Biochemist: The target is a LuxR family transcriptional regulator from an unclassified Streptomyces: MCEAATEGRLRAPGDPDGIPLLTGRERQTLFLVGTGAGNRLIARRLGISERTVRAHLSNAVRKIGVRSRAEAAVFAFAYLDLVDIPAAAEPR

The starting binder is an antibody Fv: VH: QVQLVQSGAEVKKPGASVKVSCKAFGYTFTIHYIHWVRQAPGQGLEWVGWIYPKNGITKYAQKFQGRVTMTRDTSISTAYMELSRLRSDDTAVYYCARYDQVGDGVAFGVWGQGTMVTVSS VL: DIQMTQSPSSVSASVGDRVTIACRASQDINTDLNWYQQRPGKAPQLLIYAASKLQSGVPSRFSGSGSGTDFTLTINSLQPEDFATYYCQQVGKAPITFGGGTKLEIK

In silico complex, binder last:
């Protein structure tokens, strides 16, 4: 359940402690959801199936603790600096 | 070569504090989370917390709230973990580990060598 | 917090044996499960990520499987260097948590 809004201020949904747990594909999917892209476009842009997009989104929303696509988009904008982490470190 | 190099072993008395350092080499320090994990002798791995070096934001395991402080100095690519009010059951090896994107997953891909902290009277 | 239960806590086996180690999560973590190998006196090293994917440089005799709550690490044709302690780790929900470990000993 979302915490009650503080008087006169809106709070973003979700748990930013979940951001470090996002995989690269989950992060990419979450970002594109925040731009308003539908699953077909996301699948095309990432070169994956729509079923796989739904799986990535489902997993991302579980990690960040939101309940809907709309909440996921609000989350992405609220925590942009944390969500926009480059994939600089590759495994060896 | 990516690596994390930690400070040397410490022997402390109960009630003291210890500060362990973790110096990063071979990558952009500011954009990768550093986690701290400890392991008491003969025991399993226990997560202590993380720091994101770019902005210094931290998260601590509930068990350590109020006793642990994680900081960093980006000018020397070094993360720190300080544990206060030490007790004998804080005796452990303390590891730093870098949070990595590994293929299509996430994991601790790079670990420091560990720092033994012994708390004895 | 998600509890990770590893079994067995220890196992004795001979070189050439097949060994299976189990890890169970208290909640669904999809495939967000890693395995680490820790040799005595050394830091853990990543073995398997995303439940089933081998880290670079890991021999193919190691394999991982599972999704949801039940996960397995399998070592085919055990080698002398495989005697170590193995830990699972979930990264599906904050805070991250580790299994209690499985010590693999030579018979």
């Amino acid at each position: 359940m979302c915490e009650a809004a503080t008087e006169g201020r809106l709070r973003a949904p979700g748990d930013p402690d979940g951001i470090p747990l996002l995989t690269g594909r989950e992060r990419q999917t979450l970002f594109l959801v925040g731009t308003g892209a539908g699953n077909r476009l996301i699948a095309r842009r990432l070169g994956i199936s729509e079923r796989t997009v739904r799986a990535h989104l489902s997993n991302a929303v579980r990690k960040i603790g939101v309940r809907s696509r709309a909440e996921a988009a609000v989350f992405a904008f609220a925590y942009l600096d944390l969500v926009d982490i480059p994939a600089a470190a590759e495994p060896r | 070569q990516v690596q994390l190099v930690q400070s040397g072993a410490e022997v402390k008395k109960p009630g003291a504090s210890v500060k362990v350092s973790c110096k990063a080499f071979g990558y952009t320090f500011t954009i990768h989370y550093i986690h701290w994990v400890r392991q008491a002798p003969g025991q399993g791995l226990e997560w202590v917390g993380w720091i994101y070096p770019k902005n210094g934001i931290t998260k601590y395991a509930q068990k350590f709230q109020g006793r642990v402080t994680m900081t960093r100095d980006t000018s020397i690519s070094t993360a720190y973990m300080e544990l206060s009010r030490l007790r004998s059951d804080d005796t452990a090896v303390y590891y730093c580990a870098r949070y990595d994107q590994v293929g299509d997953g996430v994991a601790f891909g790079v670990w420091g060598q560990g720092t033994m902290v012994t708390v004895s009277s | 917090d998600i509890q990770m239960t590893q079994s067995p806590s220890s196992v004795s086996a001979s070189v050439g044996d097949r060994v299976t180690i189990a890890c169970r999560a208290s909640q669904d973590i999809n495939t967000d499960l890693n395995w680490y190998q820790q040799r005595p006196g050394k830091a853990p090293q990543l073995l398997i990520y995303a439940a089933s994917k081998l880290q670079s440089g890991v021999p193919s005799r190691f394999s991982g499987s599972g999704s949801g709550t039940d996960f397995t690490l399998t070592i085919n044709s055990l080698q002398p260097e495989d005697f170590a302690t193995y830990y699972c780790q979930q990264v599906g929900k904050a805070p991250i948590t580790f299994g209690g470990g499985t010590k693999l000993e030579i018979k």

Structural biologist: All the structures and binding effects here are computed predictions, not laboratory measurements.

Biochemist: Numbering runs sequentially along each chain, with H: and L: marking the binder's heavy and light chains and target residues unprefixed. The first trial changes L:valine 91 to glutamate, where the valine grazes Leu21 and Lys63. Does that undermine what the starting design does well?

Structural biologist: Yes, predicted binding is worse, so valine stays. Glutamate only grazes the same residues, forming no salt bridge with Lys63, so its charge may go uncompensated. Elsewhere, packing is gained on Leu21 and Thr23 but lost on Ile85.

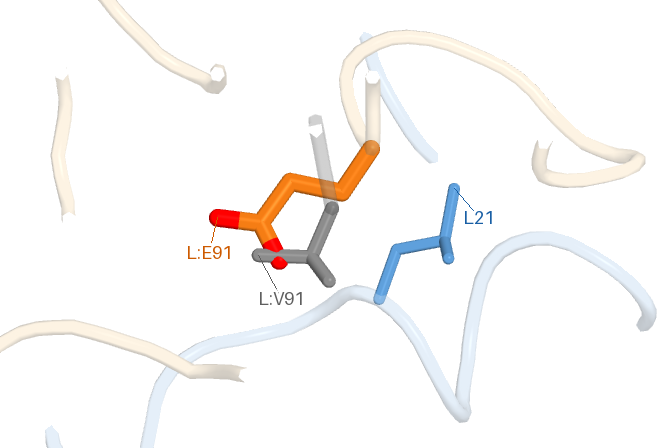
L:valine 91 to glutamate near Leu21, with the old side chain gray, the new one orange and the target blue. The close-ups each come from a single predicted structure, whose polar contacts are dashed; the text counts only contacts that most of the models share.

Biochemist: The next trial pairs that same mutation with H:valine 106 to isoleucine. H:Val106 lightly touches Leu21, Leu22 and Thr23. Is this a gain-of-affinity pair?

Structural biologist: No, predicted affinity is about unchanged, and neither is kept. H:Ile106 and H:Tyr99 pack against Leu21. Since the glutamate alone hurts, the larger isoleucine may be offsetting its cost.

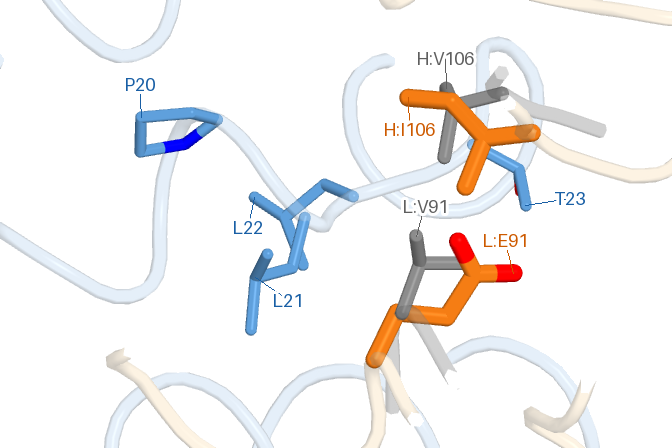
H:valine 106 to isoleucine and L:valine 91 to glutamate, with Pro20, Leu21, Leu22 and Thr23.

Biochemist: H:Asn55 brushes Leu82, while L:Asp32 forms salt bridges with Arg62 and Lys63, close to the like-charged Glu26. Does the antibody bind better with H:asparagine 55 to phenylalanine and L:aspartate 32 to glutamine?

Structural biologist: No, it is predicted to bind far worse, and it cannot be placed reliably on the target. Neutral glutamine cannot form those salt bridges, a plausible cause, though this trial doesn't separate the mutations.

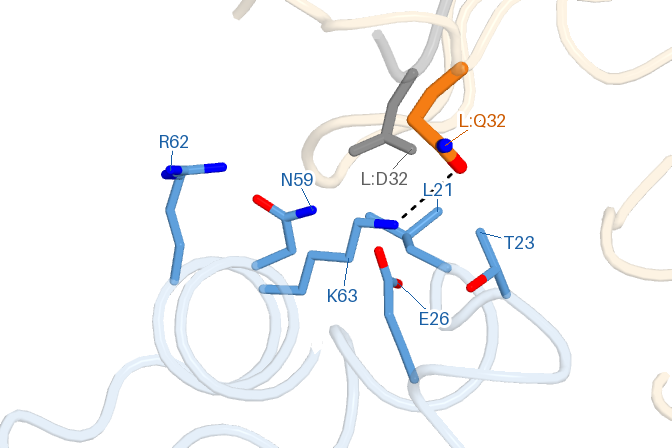
L:aspartate 32 to glutamine, with Glu26, Asn59, Arg62 and Lys63.

Biochemist: If the binder carried only L:aspartate 32 to glutamate, keeping the charge that faces Arg62 and Lys63, would binding get stronger?

Structural biologist: No, it is expected to weaken greatly, again without a dependable binding mode. Charge alone seems insufficient. The extra methylene may put the carboxylate out of register with the basic pair, or too near Glu26.

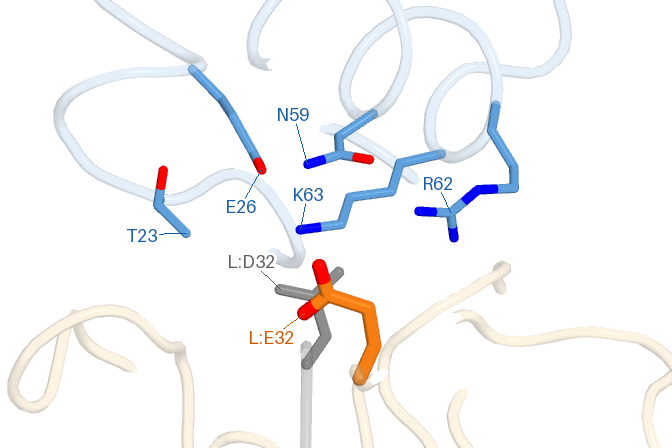
L:aspartate 32 to glutamate, with Glu26, Arg62 and Lys63.

Biochemist: Nearby, L:Ile29 makes only glancing contact with Arg62. Does L:isoleucine 29 to tryptophan undermine the design?

Structural biologist: Yes, severely in the prediction, which leaves the arrangement of the complex uncertain. So faint a contact doesn't explain that, but the bulky indole might distort the loop carrying L:Asp32. The starting design remains the best so far.

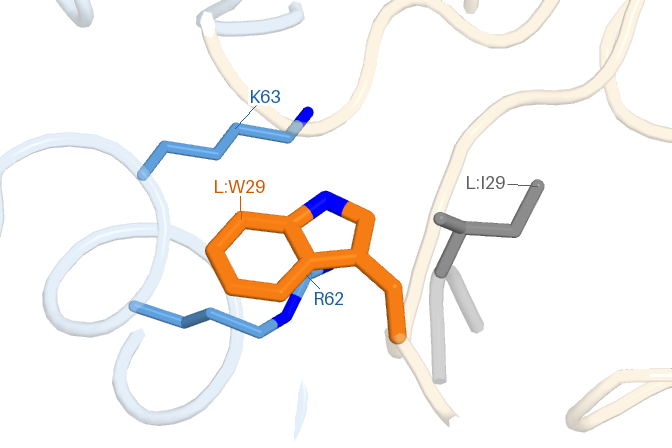
L:isoleucine 29 to tryptophan, laid onto the earlier design's pose beside Arg62 and Lys63.

Biochemist: Back at H:Asn55, which just reaches Leu82, is H:asparagine 55 to tyrosine a gain-of-affinity mutation?

Structural biologist: Yes, predicted affinity improves, and this becomes the best design so far. The tyrosine packs against Asp81 and Leu82. Its ring probably covers a stretch of helix surface that the short, polar asparagine leaves mostly exposed.

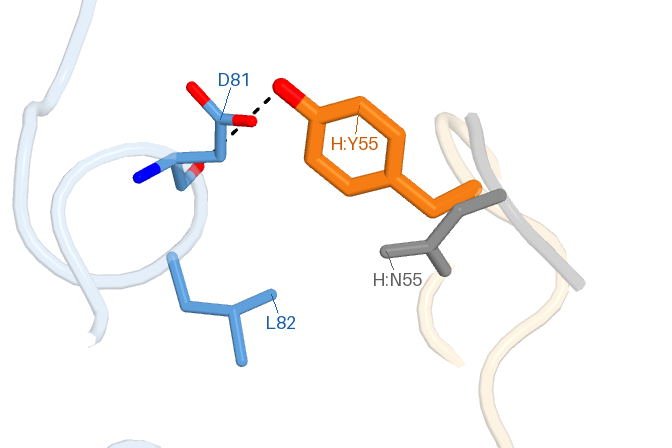
H:asparagine 55 to tyrosine, with Asp81 and Leu82.

Biochemist: From that design, the next trial combines H:tyrosine 55 to threonine with L:aspartate 32 to phenylalanine, replacing the ring on Asp81 and Leu82 and the acid paired with Arg62 and Lys63. Does it bind better?

Structural biologist: No, modelled binding is far worse, with no trustworthy placement, so both are dropped. Either could contribute, although every variant that replaces L:Asp32 has fared this way, suggesting that the site needs a short acidic side chain.

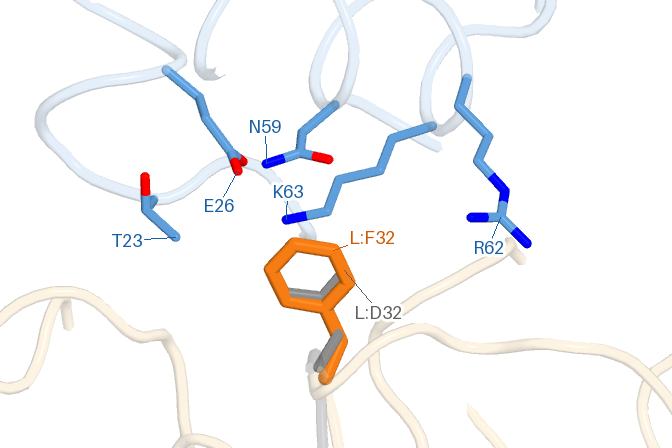
L:aspartate 32 to phenylalanine, with Glu26, Arg62 and Lys63.

Biochemist: H:Gly103, in CDR-H3, has no consistent contact with the target. If the binder carried H:glycine 103 to aspartate, would binding strengthen?

Structural biologist: Yes, it is predicted to strengthen, and the mutation joins H:Tyr55 in the best design so far. The binder shifts, and H:Asp103 packs against Arg25 while its backbone hydrogen-bonds to Thr23 and to the backbones of Arg25 and Ala88. H:Val102 now pairs backbone to backbone with Gly24, and H:Gln101 hydrogen-bonds to Arg27 and the Leu22 backbone. With so much main chain involved, replacing flexible glycine may help by settling the loop into a matching shape.

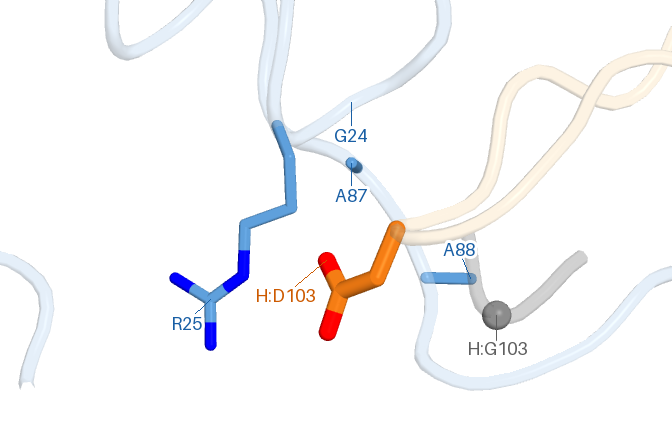
H:glycine 103 to aspartate, with the old binder laid onto the new pose beside Gly24, Arg25, Ala87 and Ala88.

Biochemist: L:Val91 still only skims Leu21 and Lys63. Does L:valine 91 to isoleucine undermine this design?

Structural biologist: Yes, computed binding is worse, so valine stays. Isoleucine skims the same residues, and the contacts don't explain the decline.

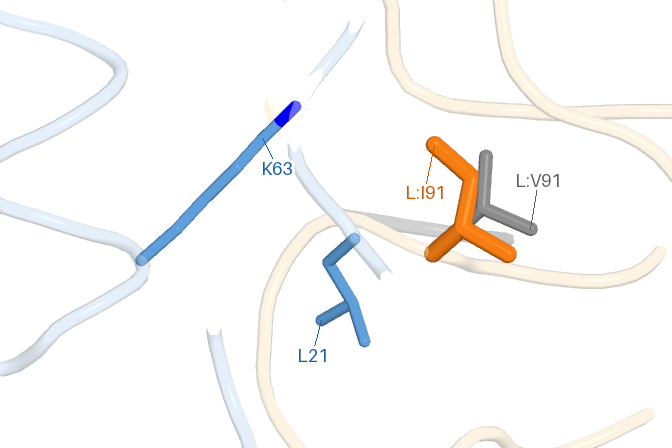
L:valine 91 to isoleucine, with Leu21 and Lys63.

Biochemist: H:Ile31 is in marginal contact with Ile85, as H:Gly105 is with Thr23. Do H:isoleucine 31 to arginine and H:glycine 105 to asparagine together bring a gain in affinity?

Structural biologist: No, predicted affinity falls sharply. H:Arg31 forms a salt bridge with Glu90, H:Asn105 grazes Arg92, and other heavy-chain residues pack along the target's tail. However, H:Val102 and H:Asp103 lose their backbone hydrogen bonds to Thr23, Gly24 and Arg25. Whichever mutation is responsible, tail contacts appear to be a poor exchange for that pairing.

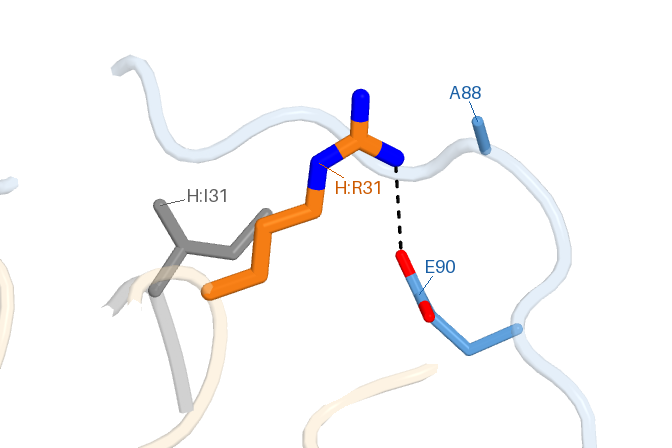
H:isoleucine 31 to arginine, with Ala88 and Glu90.

Biochemist: The framework residue L:Tyr49 rests against Pro91 in that tail. Does the antibody bind better with L:tyrosine 49 to leucine?

Structural biologist: No, about the same in the prediction, and tyrosine stays. Leucine has no lasting target contact, while H:Val2 picks up Pro91 and Arg92, and H:His32 picks up Glu90. The tail may simply find another resting place.

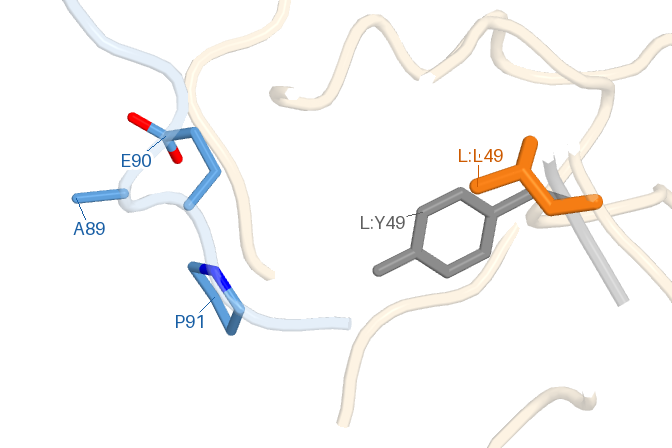
L:tyrosine 49 to leucine, with Ala89, Glu90 and Pro91.

Biochemist: H:Tyr33 packs against Pro20, and H:Asp103 engages Thr23, Arg25 and Ala88. With H:tyrosine 33 to glutamate and H:aspartate 103 to asparagine, would binding get stronger?

Structural biologist: No, it is expected to weaken instead. H:Glu33 still meets Pro20, H:Asn103 keeps the Thr23 and Arg25 contacts but loses Ala88, and L:Ile96 gains packing on Leu21. A carboxylate probably suits proline's nonpolar ring less than an aromatic does, but either mutation could bear the cost.

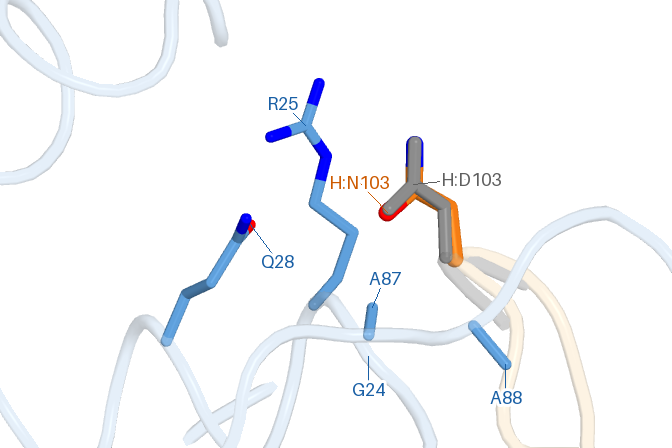
H:aspartate 103 to asparagine, with Gly24, Arg25, Gln28 and Ala88.

Biochemist: L:Gln55 lies against Pro91 and hydrogen-bonds to its backbone. Does L:glutamine 55 to glutamate undermine the best design so far?

Structural biologist: No, it keeps pace in the prediction, though it isn't adopted. Glutamate trades the Pro91 contacts for a salt bridge with Arg92, which H:Val2 also meets. An ion pair at a chain end may be too exposed to water to add much.

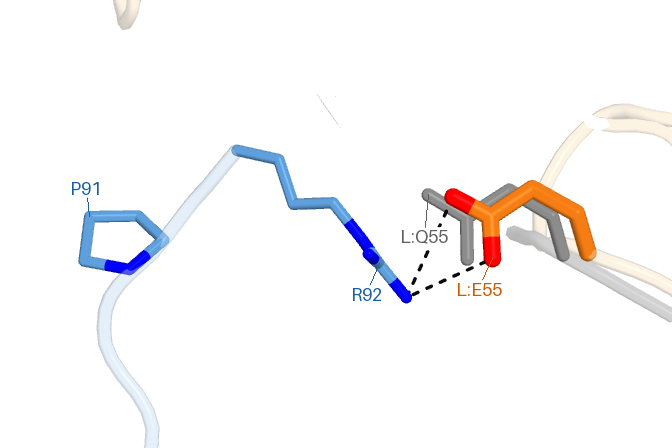
L:glutamine 55 to glutamate, with Pro91 and Arg92.

Biochemist: At that same contact with Pro91, is L:glutamine 55 to histidine a gain-of-affinity mutation?

Structural biologist: No, computed affinity is essentially unchanged, so glutamine stays. Histidine packs against Pro91 and hydrogen-bonds to the Arg92 backbone, while H:Asp103 loses its bond to Thr23. This position seems to accept various polar side chains.

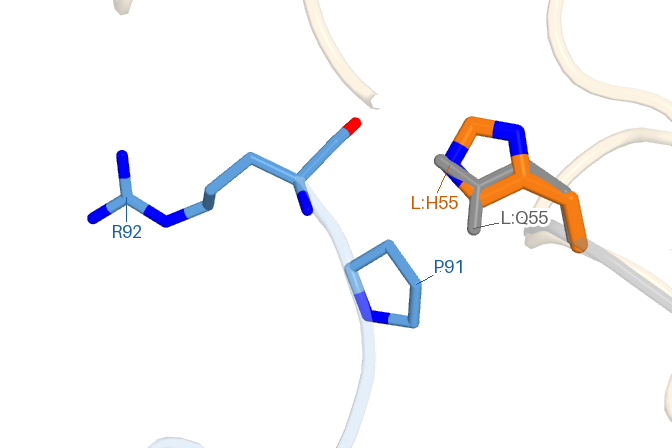
L:glutamine 55 to histidine, with Pro91 and Arg92.

Biochemist: In the best design so far, H:Tyr52 sits against Leu82 and Ile85. Is binding better with H:tyrosine 52 to isoleucine?

Structural biologist: No, it is predicted to be about the same, and the mutation is left out. Isoleucine hardly reaches either residue, and H:Ile57 loses its packing on Leu82. H:Tyr55 may compensate by adding contact with Ile85 and a hydrogen bond to the Asp81 backbone.

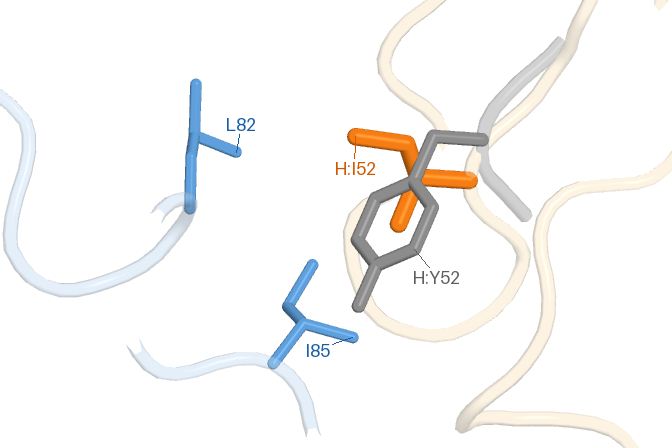
H:tyrosine 52 to isoleucine, with Leu82 and Ile85.

Biochemist: Suppose the binder carried H:tyrosine 52 to leucine at that patch, plus H:tyrosine 99 to leucine. H:Tyr99 packs against Pro20 and hydrogen-bonds to its backbone. Would binding get stronger?

Structural biologist: Yes, modelled binding strengthens, and both are carried forward. H:Leu52 packs against Ile85, and H:Leu99 stays on Pro20 without the hydrogen bond. H:Ile31 gains packing on Ile85, H:Val106 on Leu21, and H:Tyr55 bonds to the Asp81 backbone. Smaller nonpolar side chains may let their neighbours settle closer, but neither mutation can be credited alone.

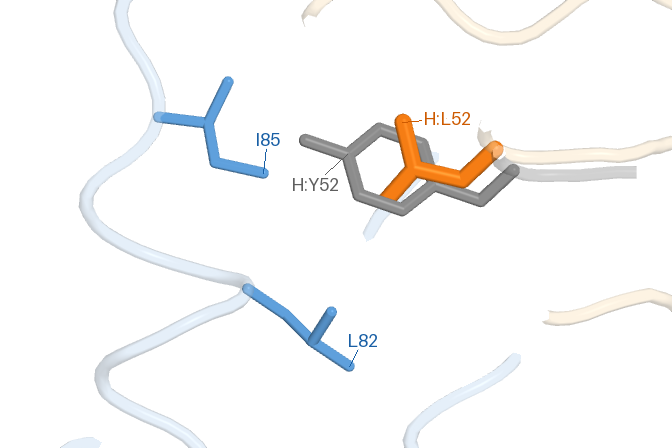
H:tyrosine 52 to leucine, with Leu82 and Ile85.

Biochemist: On this new background, L:Val91 again just brushes Leu21 and Lys63. Does L:valine 91 to isoleucine undermine binding here?

Structural biologist: No, it is predicted to keep pace, and valine is retained. Isoleucine's own contacts remain faint, while others reshuffle, with H:Val106 moving from Leu21 to Leu22, for example. Its effect apparently depends on the surrounding design, though it helps in neither setting.

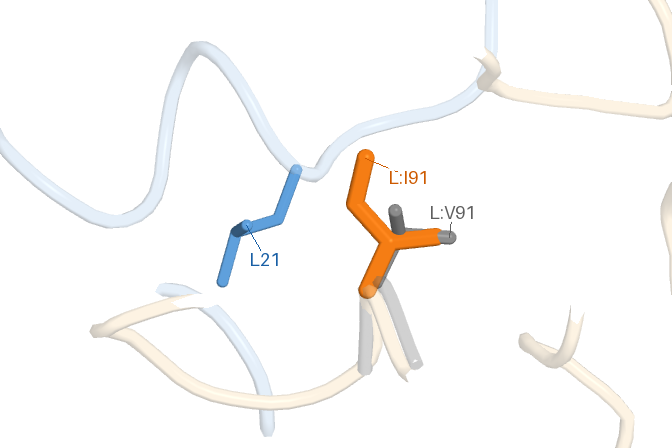
L:valine 91 to isoleucine, with Leu21.

Biochemist: H:Ile57 leans on Leu82. Does H:isoleucine 57 to leucine bring a gain in affinity?

Structural biologist: No, predicted affinity holds about level, and isoleucine stays. Leucine packs against Leu82 too, so the branching of the side chain probably matters little here.

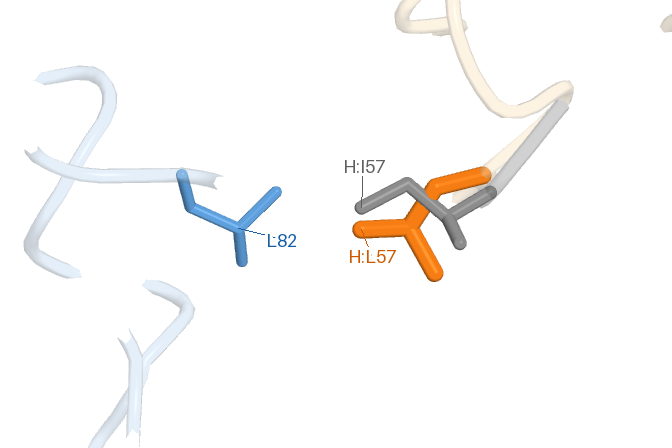
H:isoleucine 57 to leucine, with Leu82.

Biochemist: Which variant ranks best overall?

Structural biologist: The one combining H:tyrosine 52 to leucine, H:asparagine 55 to tyrosine, H:tyrosine 99 to leucine and H:glycine 103 to aspartate. It is predicted to bind far better than the start, with a confidently modelled interface.

Its sequence is: VH: QVQLVQSGAEVKKPGASVKVSCKAFGYTFTIHYIHWVRQAPGQGLEWVGWILPKYGITKYAQKFQGRVTMTRDTSISTAYMELSRLRSDDTAVYYCARLDQVDDGVAFGVWGQGTMVTVSS VL: DIQMTQSPSSVSASVGDRVTIACRASQDINTDLNWYQQRPGKAPQLLIYAASKLQSGVPSRFSGSGSGTDFTLTINSLQPEDFATYYCQQVGKAPITFGGGTKLEIK

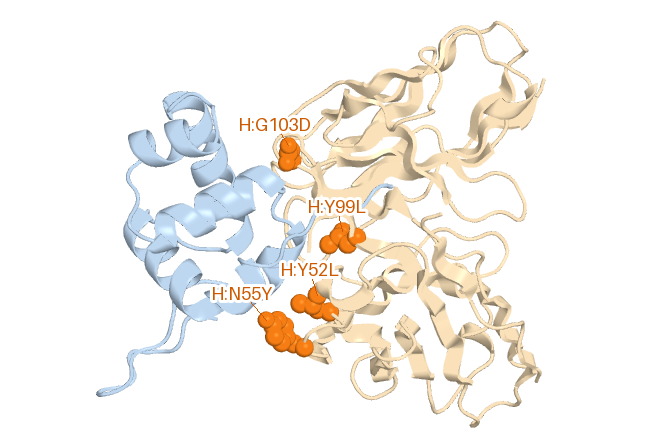
The whole final complex, with the target pale blue, the binder pale orange and side chains that differ from the start as orange spheres.

Biochemist: So what does this target want from a binder?

Structural biologist: The predictions favor a short acid, L:Asp32, against Arg62 and Lys63, and a CDR-H3 that hydrogen-bonds along Leu22 to Arg25 through H:Gln101, H:Val102 and H:Asp103, with aspartate preferred over glycine. Pro20 and Leu21 take aromatic or aliphatic partners in H:Tyr33, H:Trp50, H:Leu99 and H:Val106, beside a salt bridge from H:Lys59 to Asp17. The patch of Asp81, Leu82 and Ile85 suits the ring of H:Tyr55, backed by nonpolar H:Ile31, H:Leu52 and H:Ile57.

They disfavor replacing L:Asp32, even with glutamate, putting a bulky ring in place of L:Ile29, or an acid in place of L:Val91. New contacts with the tail from Glu90 to Arg92 bring no predicted gain, and seem not worth pursuing at the expense of the CDR-H3 backbone pairing.